# Designing a two-helix minibinder against an archaeal TrmB-family regulator

The target is a TrmB-family transcriptional regulator from Archaeoglobi, possibly only one domain of it. Proteins of this family are DNA-binding regulators, often of sugar-related genes.

Target sequence: MMSIKQMAKTMDCKSFLQCFFGLNSEDVRVYEALSMGFERIEDISKFVGKKENSVYKSLQKLMISGLAYREKKVIEGGGYYFVYKPTPKSEIAREIENVLNELCEKVKSLMRDFLDSGPRLQGLRNLQ

The site is mostly helical. One long target helix, from K89 to L115, supplies a greasy stripe (I92, A93, I96, L100, C104, V107, M111, F114) edged with charge (K89, R94, E97, E105, K108). Beside it lie I4, M7 and A8 near the start of the chain, and F16, L17 and F20.

The binder is a 73-residue minibinder with two helices joined by an acidic loop. Helix 1 brings mostly polar and charged side chains along the long target helix, and helix 2 brings mostly hydrophobic ones.

Starting binder: SDELERMYINLQKKAIAIARMIRRLERRSDDGGDDDDEELLMSILEKLLIIVNFALGFVEEMMEEERRRRRRQ

Backbone model:
Amino acid sequence: MMSIKQMAKTMDCKSFLQCFFGLNSEDVRVYEALSMGFERIEDISKFVGKKENSVYKSLQKLMISGLAYREKKVIEGGGYYFVYKPTPKSEIAREIENVLNELCEKVKSLMRDFLDSGPRLQGLRNLQ
Amino acid sequence: SDELERMYINLQKKAIAIARMIRRLERRSDDGGDDDDEELLMSILEKLLIIVNFALGFVEEMMEEERRRRRRQ
Repeated sequence: MMSIKQMAKTMDCKSFLQCFFGLNSEDVRVYEALSMGFERIEDISKFVGKKENSVYKSLQKLMISGLAYREKKVIEGGGYYFVYKPTPKSEIAREIENVLNELCEKVKSLMRDFLDSGPRLQGLRNLQ
Repeated sequence: SDELERMYINLQKKAIAIARMIRRLERRSDDGGDDDDEELLMSILEKLLIIVNFALGFVEEMMEEERRRRRRQ
């Protein structure tokens, strides 16, 4: 896991997503393709220059992370296929804010307990 | 958008609160405390502040992108 200091030294918006969500550079390229409007695995595969199975694996990681979702498209006459779309950036930001709200509240509680009780805050070890 | 601005302000408040907590621990350490639990708490606060600062950058970039789109319309 990348340290917080390493994150601070090298981070831009792409680097933050990699570190926060545990994505490699290939996963980020697939996310970029979605952001450009590529929705089908075959089109994404051509754009990023990777095999469809590799793109599928990246899309699954993105969906598990909440950065992408898919929609079923029914074909006139029968059958279906999936299109993949990026989660809106505002929704991603809201999720990040929610996680930070929770962490900040927990840290405030630990700080209060430390100042009132002195050393040996058992909760500190669980946050590392 | 109003939501992005709200997020930015809330994250700024968190950064300020964390910085205040760090300063308070520094004053206590100067008063003669040398404690493994204090050092651990300081490390957690510093890490959290870094994460909040990067989240601020993410939201700020989104706000700037939104302003650019409005100018093109």

Structures and outcomes alike are computed, not measured: each design's effect on binding is predicted by scoring a modelled interface. Each design below starts from the best design so far.

## L25F and F58E

The design with replacements L25F and F58E underperforms in silico by a wide margin, so the starting binder stays. L25, on helix 1, sits on the target's M111 and F114; F58, on helix 2, is buried against C13, I92, A93 and I96. With both replaced, the model finds no dependable placement for either side chain. A likely factor is the negative charge E58 would bring to a greasy pocket, though L25F may contribute.

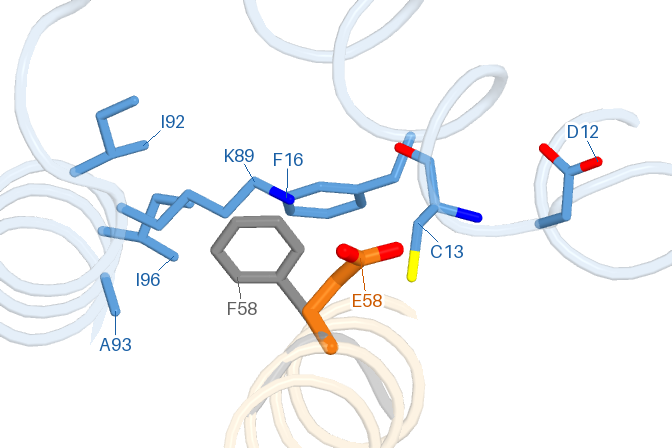
F58E, laid onto the earlier design's pose, near target residues C13, I92, A93 and I96, with the old side chain gray, the new one orange and the target blue. The close-ups each come from a single predicted structure, whose polar contacts are dashed; the discussion ignores those that don't recur across predictions.

## K14R and A17E

With K14R and A17E on helix 1, computed binding goes up, and both replacements are carried forward. K14 hydrogen-bonds to the target's N101 and rests on C104. R14 keeps both contacts and adds a salt bridge with E105, despite lying near the like-charged K108. A17 touches nothing steadily, while E17 just grazes K108. The added charge pairing at E105 plausibly helps, but the two replacements are not separated.

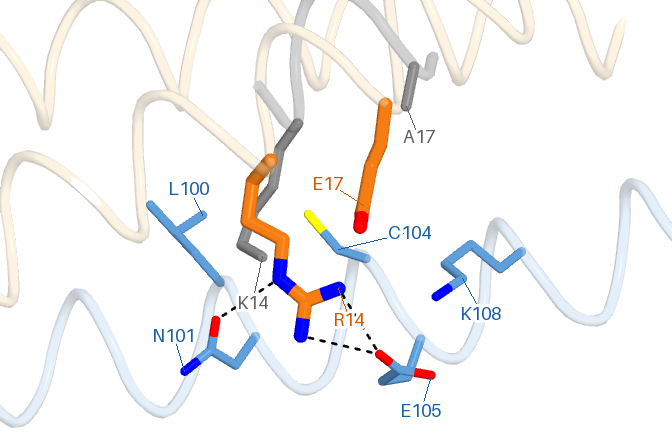
K14R and A17E beside target residues N101, C104, E105 and K108.

## N10Y and L11M

N10Y and L11M together are expected to reduce affinity, and neither is kept. On helix 1, N10 hydrogen-bonds to the target's E97 and N101. Y10 holds on to N101 but only leans against E97, without the hydrogen bond. M11 gains contact with E97, where L11 merely brushed L100. Nearby, the binder's M7 loses E97 and R14 loses N101. The bulkier Y10 may crowd these polar neighbors.

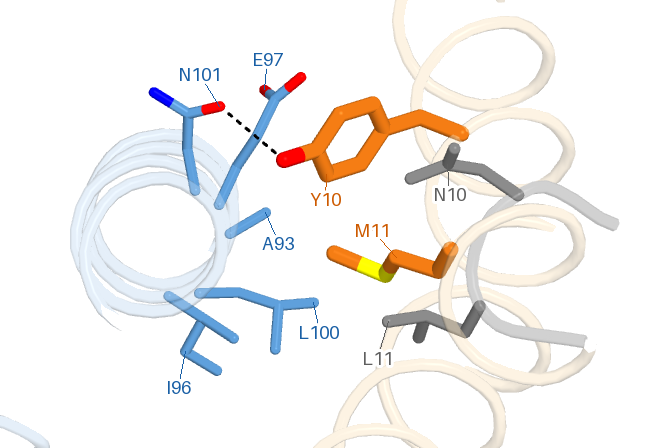
N10Y and L11M near target residues E97, L100 and N101.

## E17H and L45M

This design, with E17H on helix 1 and L45M on helix 2, falls far below the best design so far in silico, which therefore stands. H17 loses the faint touch on the target's K108. M45 keeps L45's contact with V107 and even adds M111, while R14 no longer rests on N101. These modest shifts do not account for so large a drop.

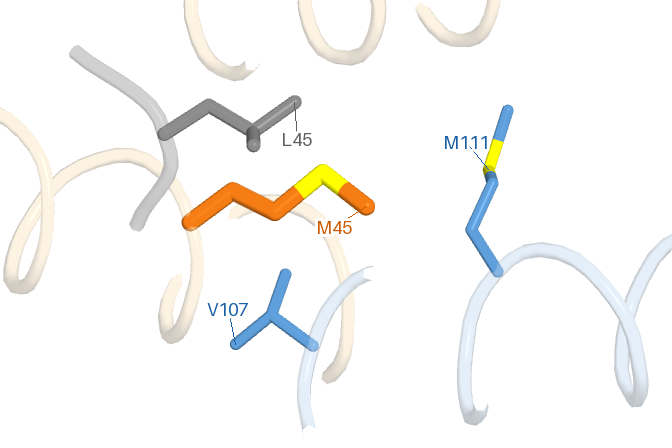
L45M against target residues V107 and M111.

## R28V and E38F

Swapping in R28V and E38F leaves computed binding about level, so neither is adopted. R28, near the end of helix 1, lies over the target's F114 and L115; V28 only skims them and L121. At the start of helix 2, both E38 and F38 rest on F114. The shorter V28 may give up contact that the aromatic F38 makes good, but the pair cannot settle that.

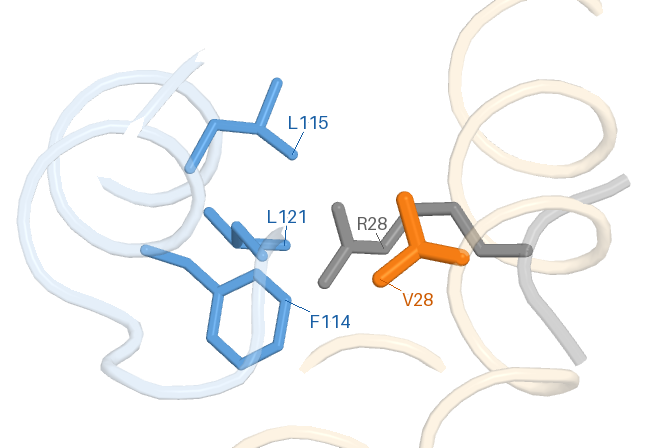
R28V near target residues F114, L115 and L121.

## R6H and M62D

R6H and M62D bring no real change in predicted affinity, and the best design so far is retained. R6, on helix 1, forms a salt bridge with the target's E97, which H6 does not replace. On helix 2, M62 covers K89, S90 and A93; D62 gives up A93 but hydrogen-bonds to S90, at both its side chain and its backbone. N10 loses its hydrogen bonds, while L11 and E17 gain contacts. Polar gains may offset the losses here, at the exposed edge of the site.

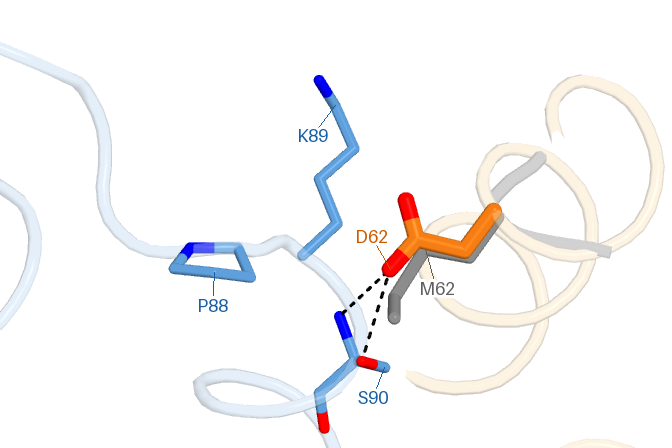
M62D near target residues K89 and S90, with the old binder laid onto the new pose.

## E17D, D37W and F58P

Combining E17D, D37W and F58P sharply lowers computed binding, and all three are dropped. D17 no longer reaches the target's K108. W37, at the start of helix 2, settles on F114, which D37 only grazed. F58 fills a pocket formed by F16, I92, A93 and I96, and P58 barely meets F16. Losing that large aromatic is a plausible cause, although the three replacements arrive together.

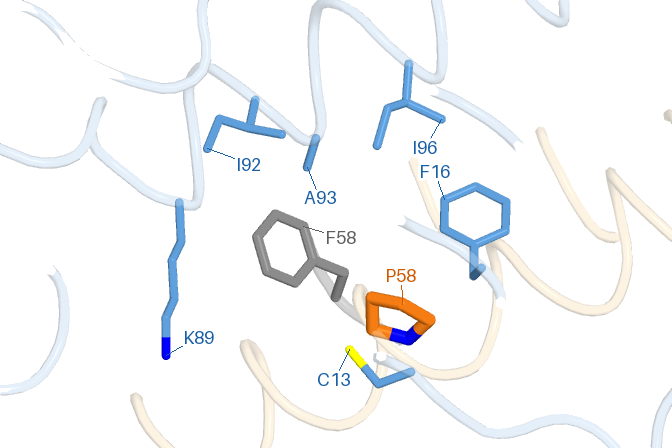
F58P near target residues F16, I92, A93 and I96.

## I18L, E38F and I51L

The design carrying I18L, E38F and I51L outperforms the best design so far in silico and takes its place. L18, on helix 1, rests firmly on the target's C104, which I18 only brushed. F38 stays on F114, as E38 did, but is aromatic and uncharged. On helix 2, L51 trades I51's firm contact with M7 and F20 for light touches on F16, C19, F20 and L100. Better hydrophobic matching at C104 and F114 may explain the gain; the share of each replacement is unknown.

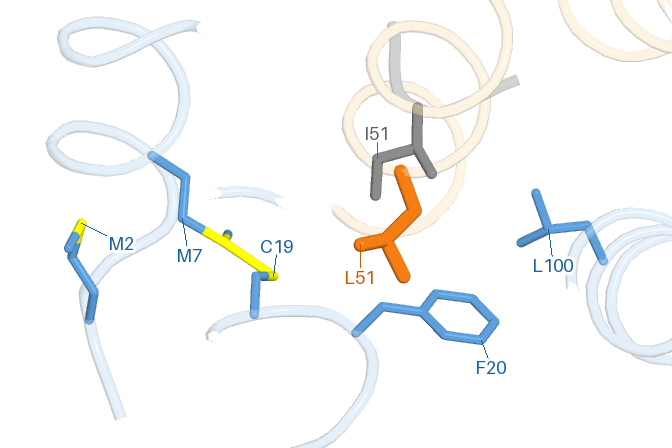
I51L near target residues M7, C19, F20 and L100.

## D35Q, L41F and V59S

D35Q, L41F and V59S make a design that is predicted to bind far more weakly, so none is kept. Q35, in the loop, and S59, on helix 2, lose slight touches on the target's F114 and A93. F41 keeps M111 and L124 and gains V107 and L110, but gives up F114. R24, F58 and M62 each lose a contact too. The larger ring at 41 may disturb a close fit, though the contacts leave the size of the fall partly unexplained.

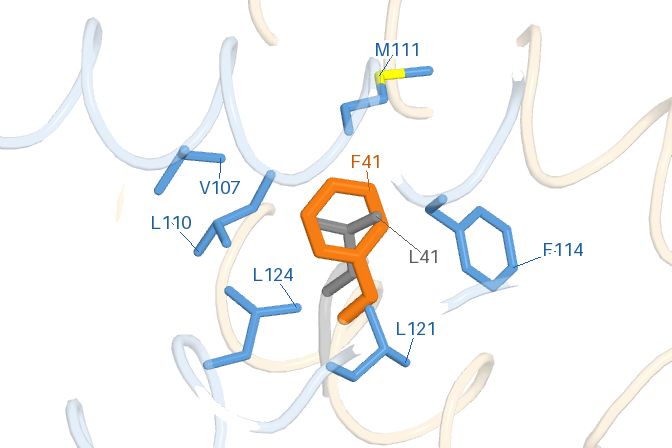
L41F near target residues V107, L110, M111, F114 and L124.

## R24M and L40F

For R24M with L40F, computed binding stays roughly where it was, and the best design so far remains. On helix 1, M24 holds the target's M111 but loses L115. On helix 2, F40 lets go of L124 and R125, and L41 loses L124 as well. Contacts with this far end of the target seem to add little.

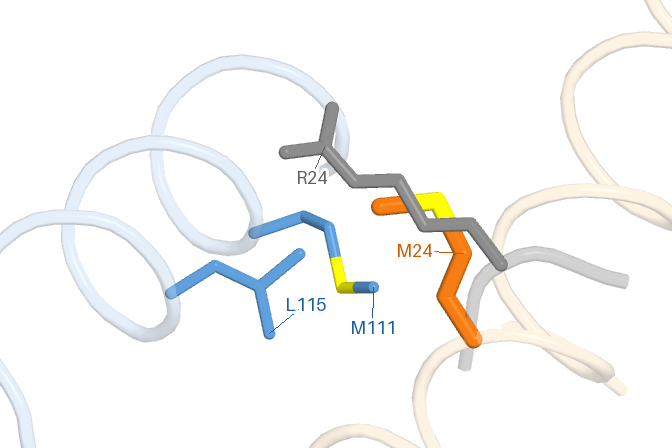
R24M near target residues M111 and L115.

## E3R and L51N

With E3R and L51N in place, the design underperforms in silico, and both are set aside. E3, near the start of helix 1, forms a salt bridge with the target's R94; R3 puts like charge there instead. N51 rests on F20 but loses L51's light touches on F16, C19 and L100. R6 also loses its salt bridge with E97. Charge repulsion at R94 is a reasonable suspect, as is a polar side chain at 51.

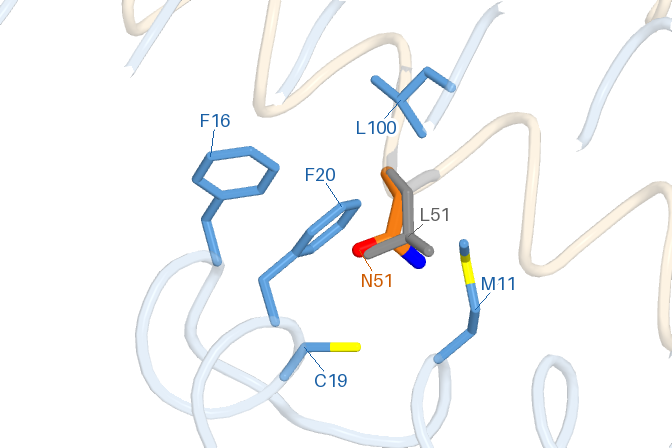
L51N near target residues F16, C19, F20 and L100, with the old binder laid onto the new pose.

## L40S and F54H

L40S and F54H, both on helix 2, leave the prediction essentially unchanged, so neither is taken up. S40 drops the contacts L40 made with the target's L124 and R125. H54 still rests on F16, as F54 did. One aromatic ring standing in for another may explain the tolerance at 54.

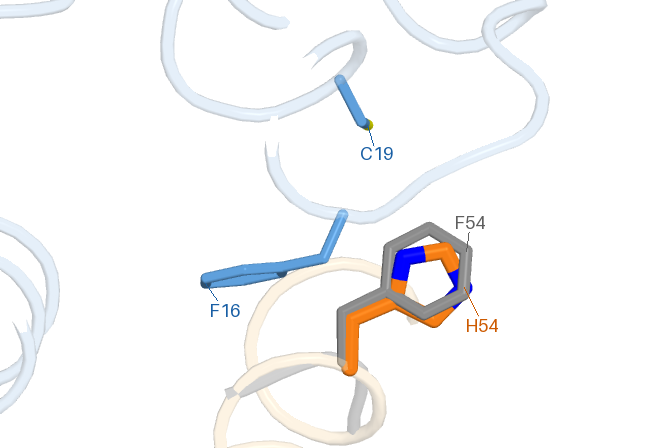
F54H near target residues F16 and C19, with the old binder laid onto the new pose.

## E3K and R14E

The pairing of E3K and R14E, both on helix 1, is expected to reduce affinity severely, and it is rejected. K3 swaps a salt bridge with the target's R94 for like charge. E14 gains a salt bridge with K108 but faces the like-charged E105 and loses N101. Both replacements set like charges against each other, which probably hurts, though their shares cannot be divided.

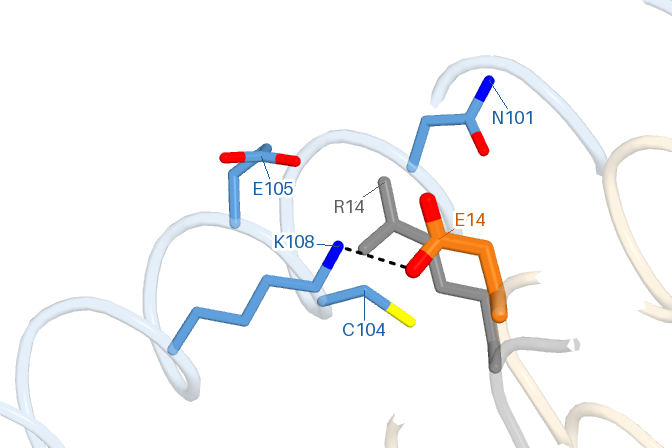
R14E near target residues N101, C104, E105 and K108.

## E3R, F54V and A55K

Computed binding goes down steeply with E3R, F54V and A55K, and the best design so far holds. Before, E3 pairs with the target's R94, while F54 and A55 rest on F16. Afterwards, none of the three new side chains has a trustworthy position. The long, charged K55 seems ill-suited to a spot where small A55 meets an aromatic ring, but the other two replacements may matter as much.

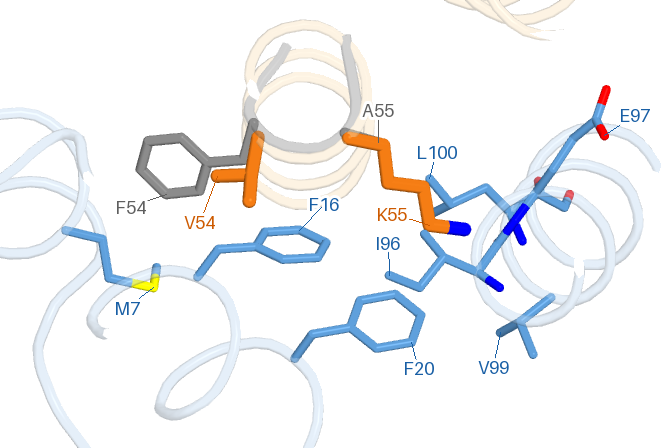
F54V and A55K, laid onto the earlier design's pose, near target residues F16, F20 and L100.

## R14P, M21Y and A55E

R14P, M21Y and A55E produce another very large predicted loss, and none is carried forward. R14 links to the target's N101 and E105, M21 lies over K108 and M111, and A55 meets F16. The new interface is not modelled reliably enough to compare contacts. P14 can offer neither the charge nor the hydrogen bond of R14, one plausible reason among three replacements.

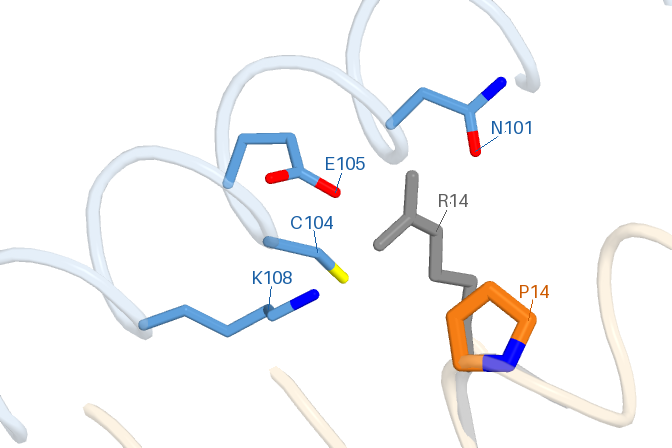
R14P, laid onto the earlier design's pose, near target residues N101, C104, E105 and K108.

## L40S and L48A

The helix 2 replacements L40S and L48A together underperform in silico, so both leucines stay. S40 again loses the target's L124 and R125. L48 covers L103, C104 and V107, whereas the smaller A48 reaches only L103. Because L40S also sits in a design that held level, the lost bulk at 48 is the likelier cause, though not a proven one.

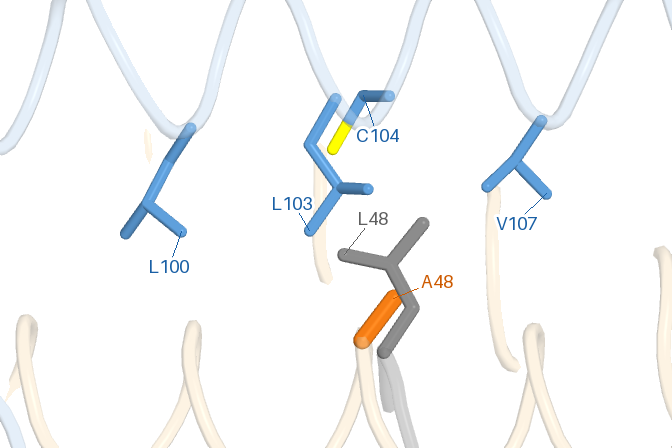
L48A near target residues L103, C104 and V107.

## R6Y and L25H

R6Y and L25H, on helix 1, are predicted to weaken binding, and the best design so far keeps R6 and L25. Y6 merely skims the target's E97, without R6's salt bridge. H25 stays on M111 and gains L115 but leaves F114. R24 loses M111 and L115, while E17 gains a salt bridge with K108. A more polar ring at 25 may suit this greasy patch less well than leucine.

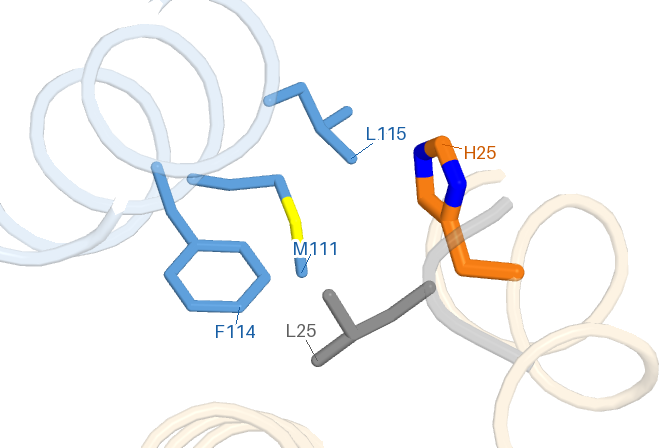
L25H near target residues M111, F114 and L115.

## R14Q, R24I and M62L

A design with R14Q, R24I and M62L comes out about even with the best design so far, which is not replaced. Q14 keeps the hydrogen bond to the target's N101 and the contact with C104 but loses E105. I24 still covers M111 and L115, and L62 retains only K89 of M62's three contacts. Q14 is polar and uncharged, so holding N101 without repelling E105 may be enough.

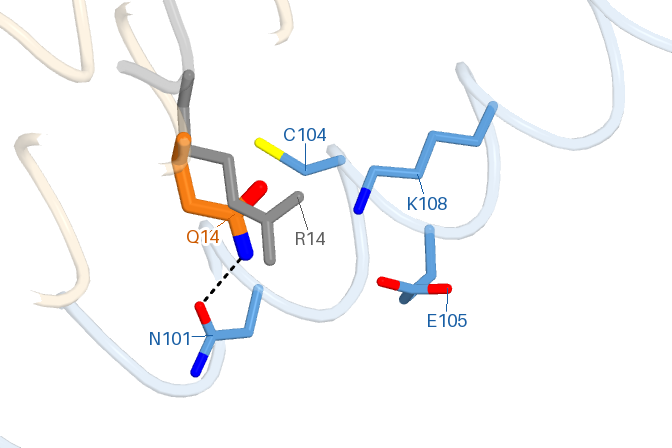
R14Q near target residues N101, C104, E105 and K108.

## D37A and F54G

D37A and F54G, on helix 2, are expected to enhance affinity, and both are adopted. D37 forms a salt bridge with the target's R125 and touches L121; A37 rests on F114 instead. G54 only grazes F16, where F54 sat firmly, while F58 gains L17. L40 and L41 lose their contacts at L124 and R125. The contacts lost outnumber those gained, so they do not clearly explain the improvement.

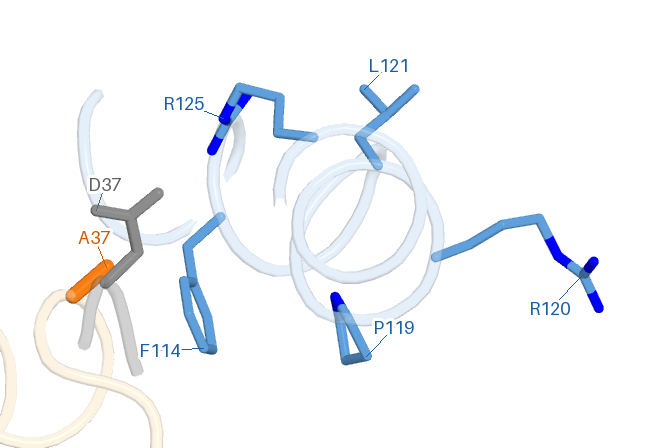
D37A near target residues F114, L121 and R125.

## The best design overall

The last design is the best overall, and its computed binding is far above that of the starting binder. It carries K14R, A17E, I18L, D37A, E38F, I51L and F54G.

Final binder: SDELERMYINLQKRAIELARMIRRLERRSDDGGDDDAFELLMSILEKLLILVNGALGFVEEMMEEERRRRRRQ

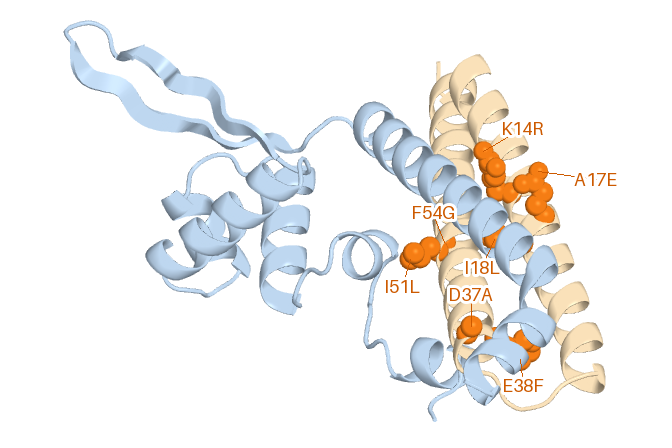
The whole final complex, with the target pale blue, the binder pale orange and the side chains that differ from the start shown as orange spheres.

## What this target wants from a binder

The predictions favor a hydrophobic core on helix 2. F58 belongs in the pocket of F16, L17, I92, A93 and I96; both designs that replace it, with glutamate or proline, fall far behind. L48 should keep its bulk over L103, C104 and V107. L41 and L45 are best left as leucine, since even the hydrophobic replacements tried there appear in much weaker designs. On helix 1, L25 suits M111 and F114 better than phenylalanine or histidine appears to. All of these replacements came with others, so the lessons are likely rather than settled.

Around that core, polar matching matters. Position 14 favors a side chain that can hydrogen-bond to N101: arginine does well and glutamine holds level, while glutamate and proline sit in far weaker designs. N10 also serves E97 and N101. Near R94, a positive charge at position 3 is best avoided, as it appears only in losing combinations.

Some positions are forgiving. Methionine or isoleucine at 24, aspartate or leucine at 62, and phenylalanine or serine at 40 all appear in designs that hold level. Position 54 accepts histidine or glycine, but its neighbor A55 is safer small and uncharged. At the start of helix 2, alanine at 37 and phenylalanine at 38 suit F114 in the final model, and reaching for L124 and R125 seems unnecessary.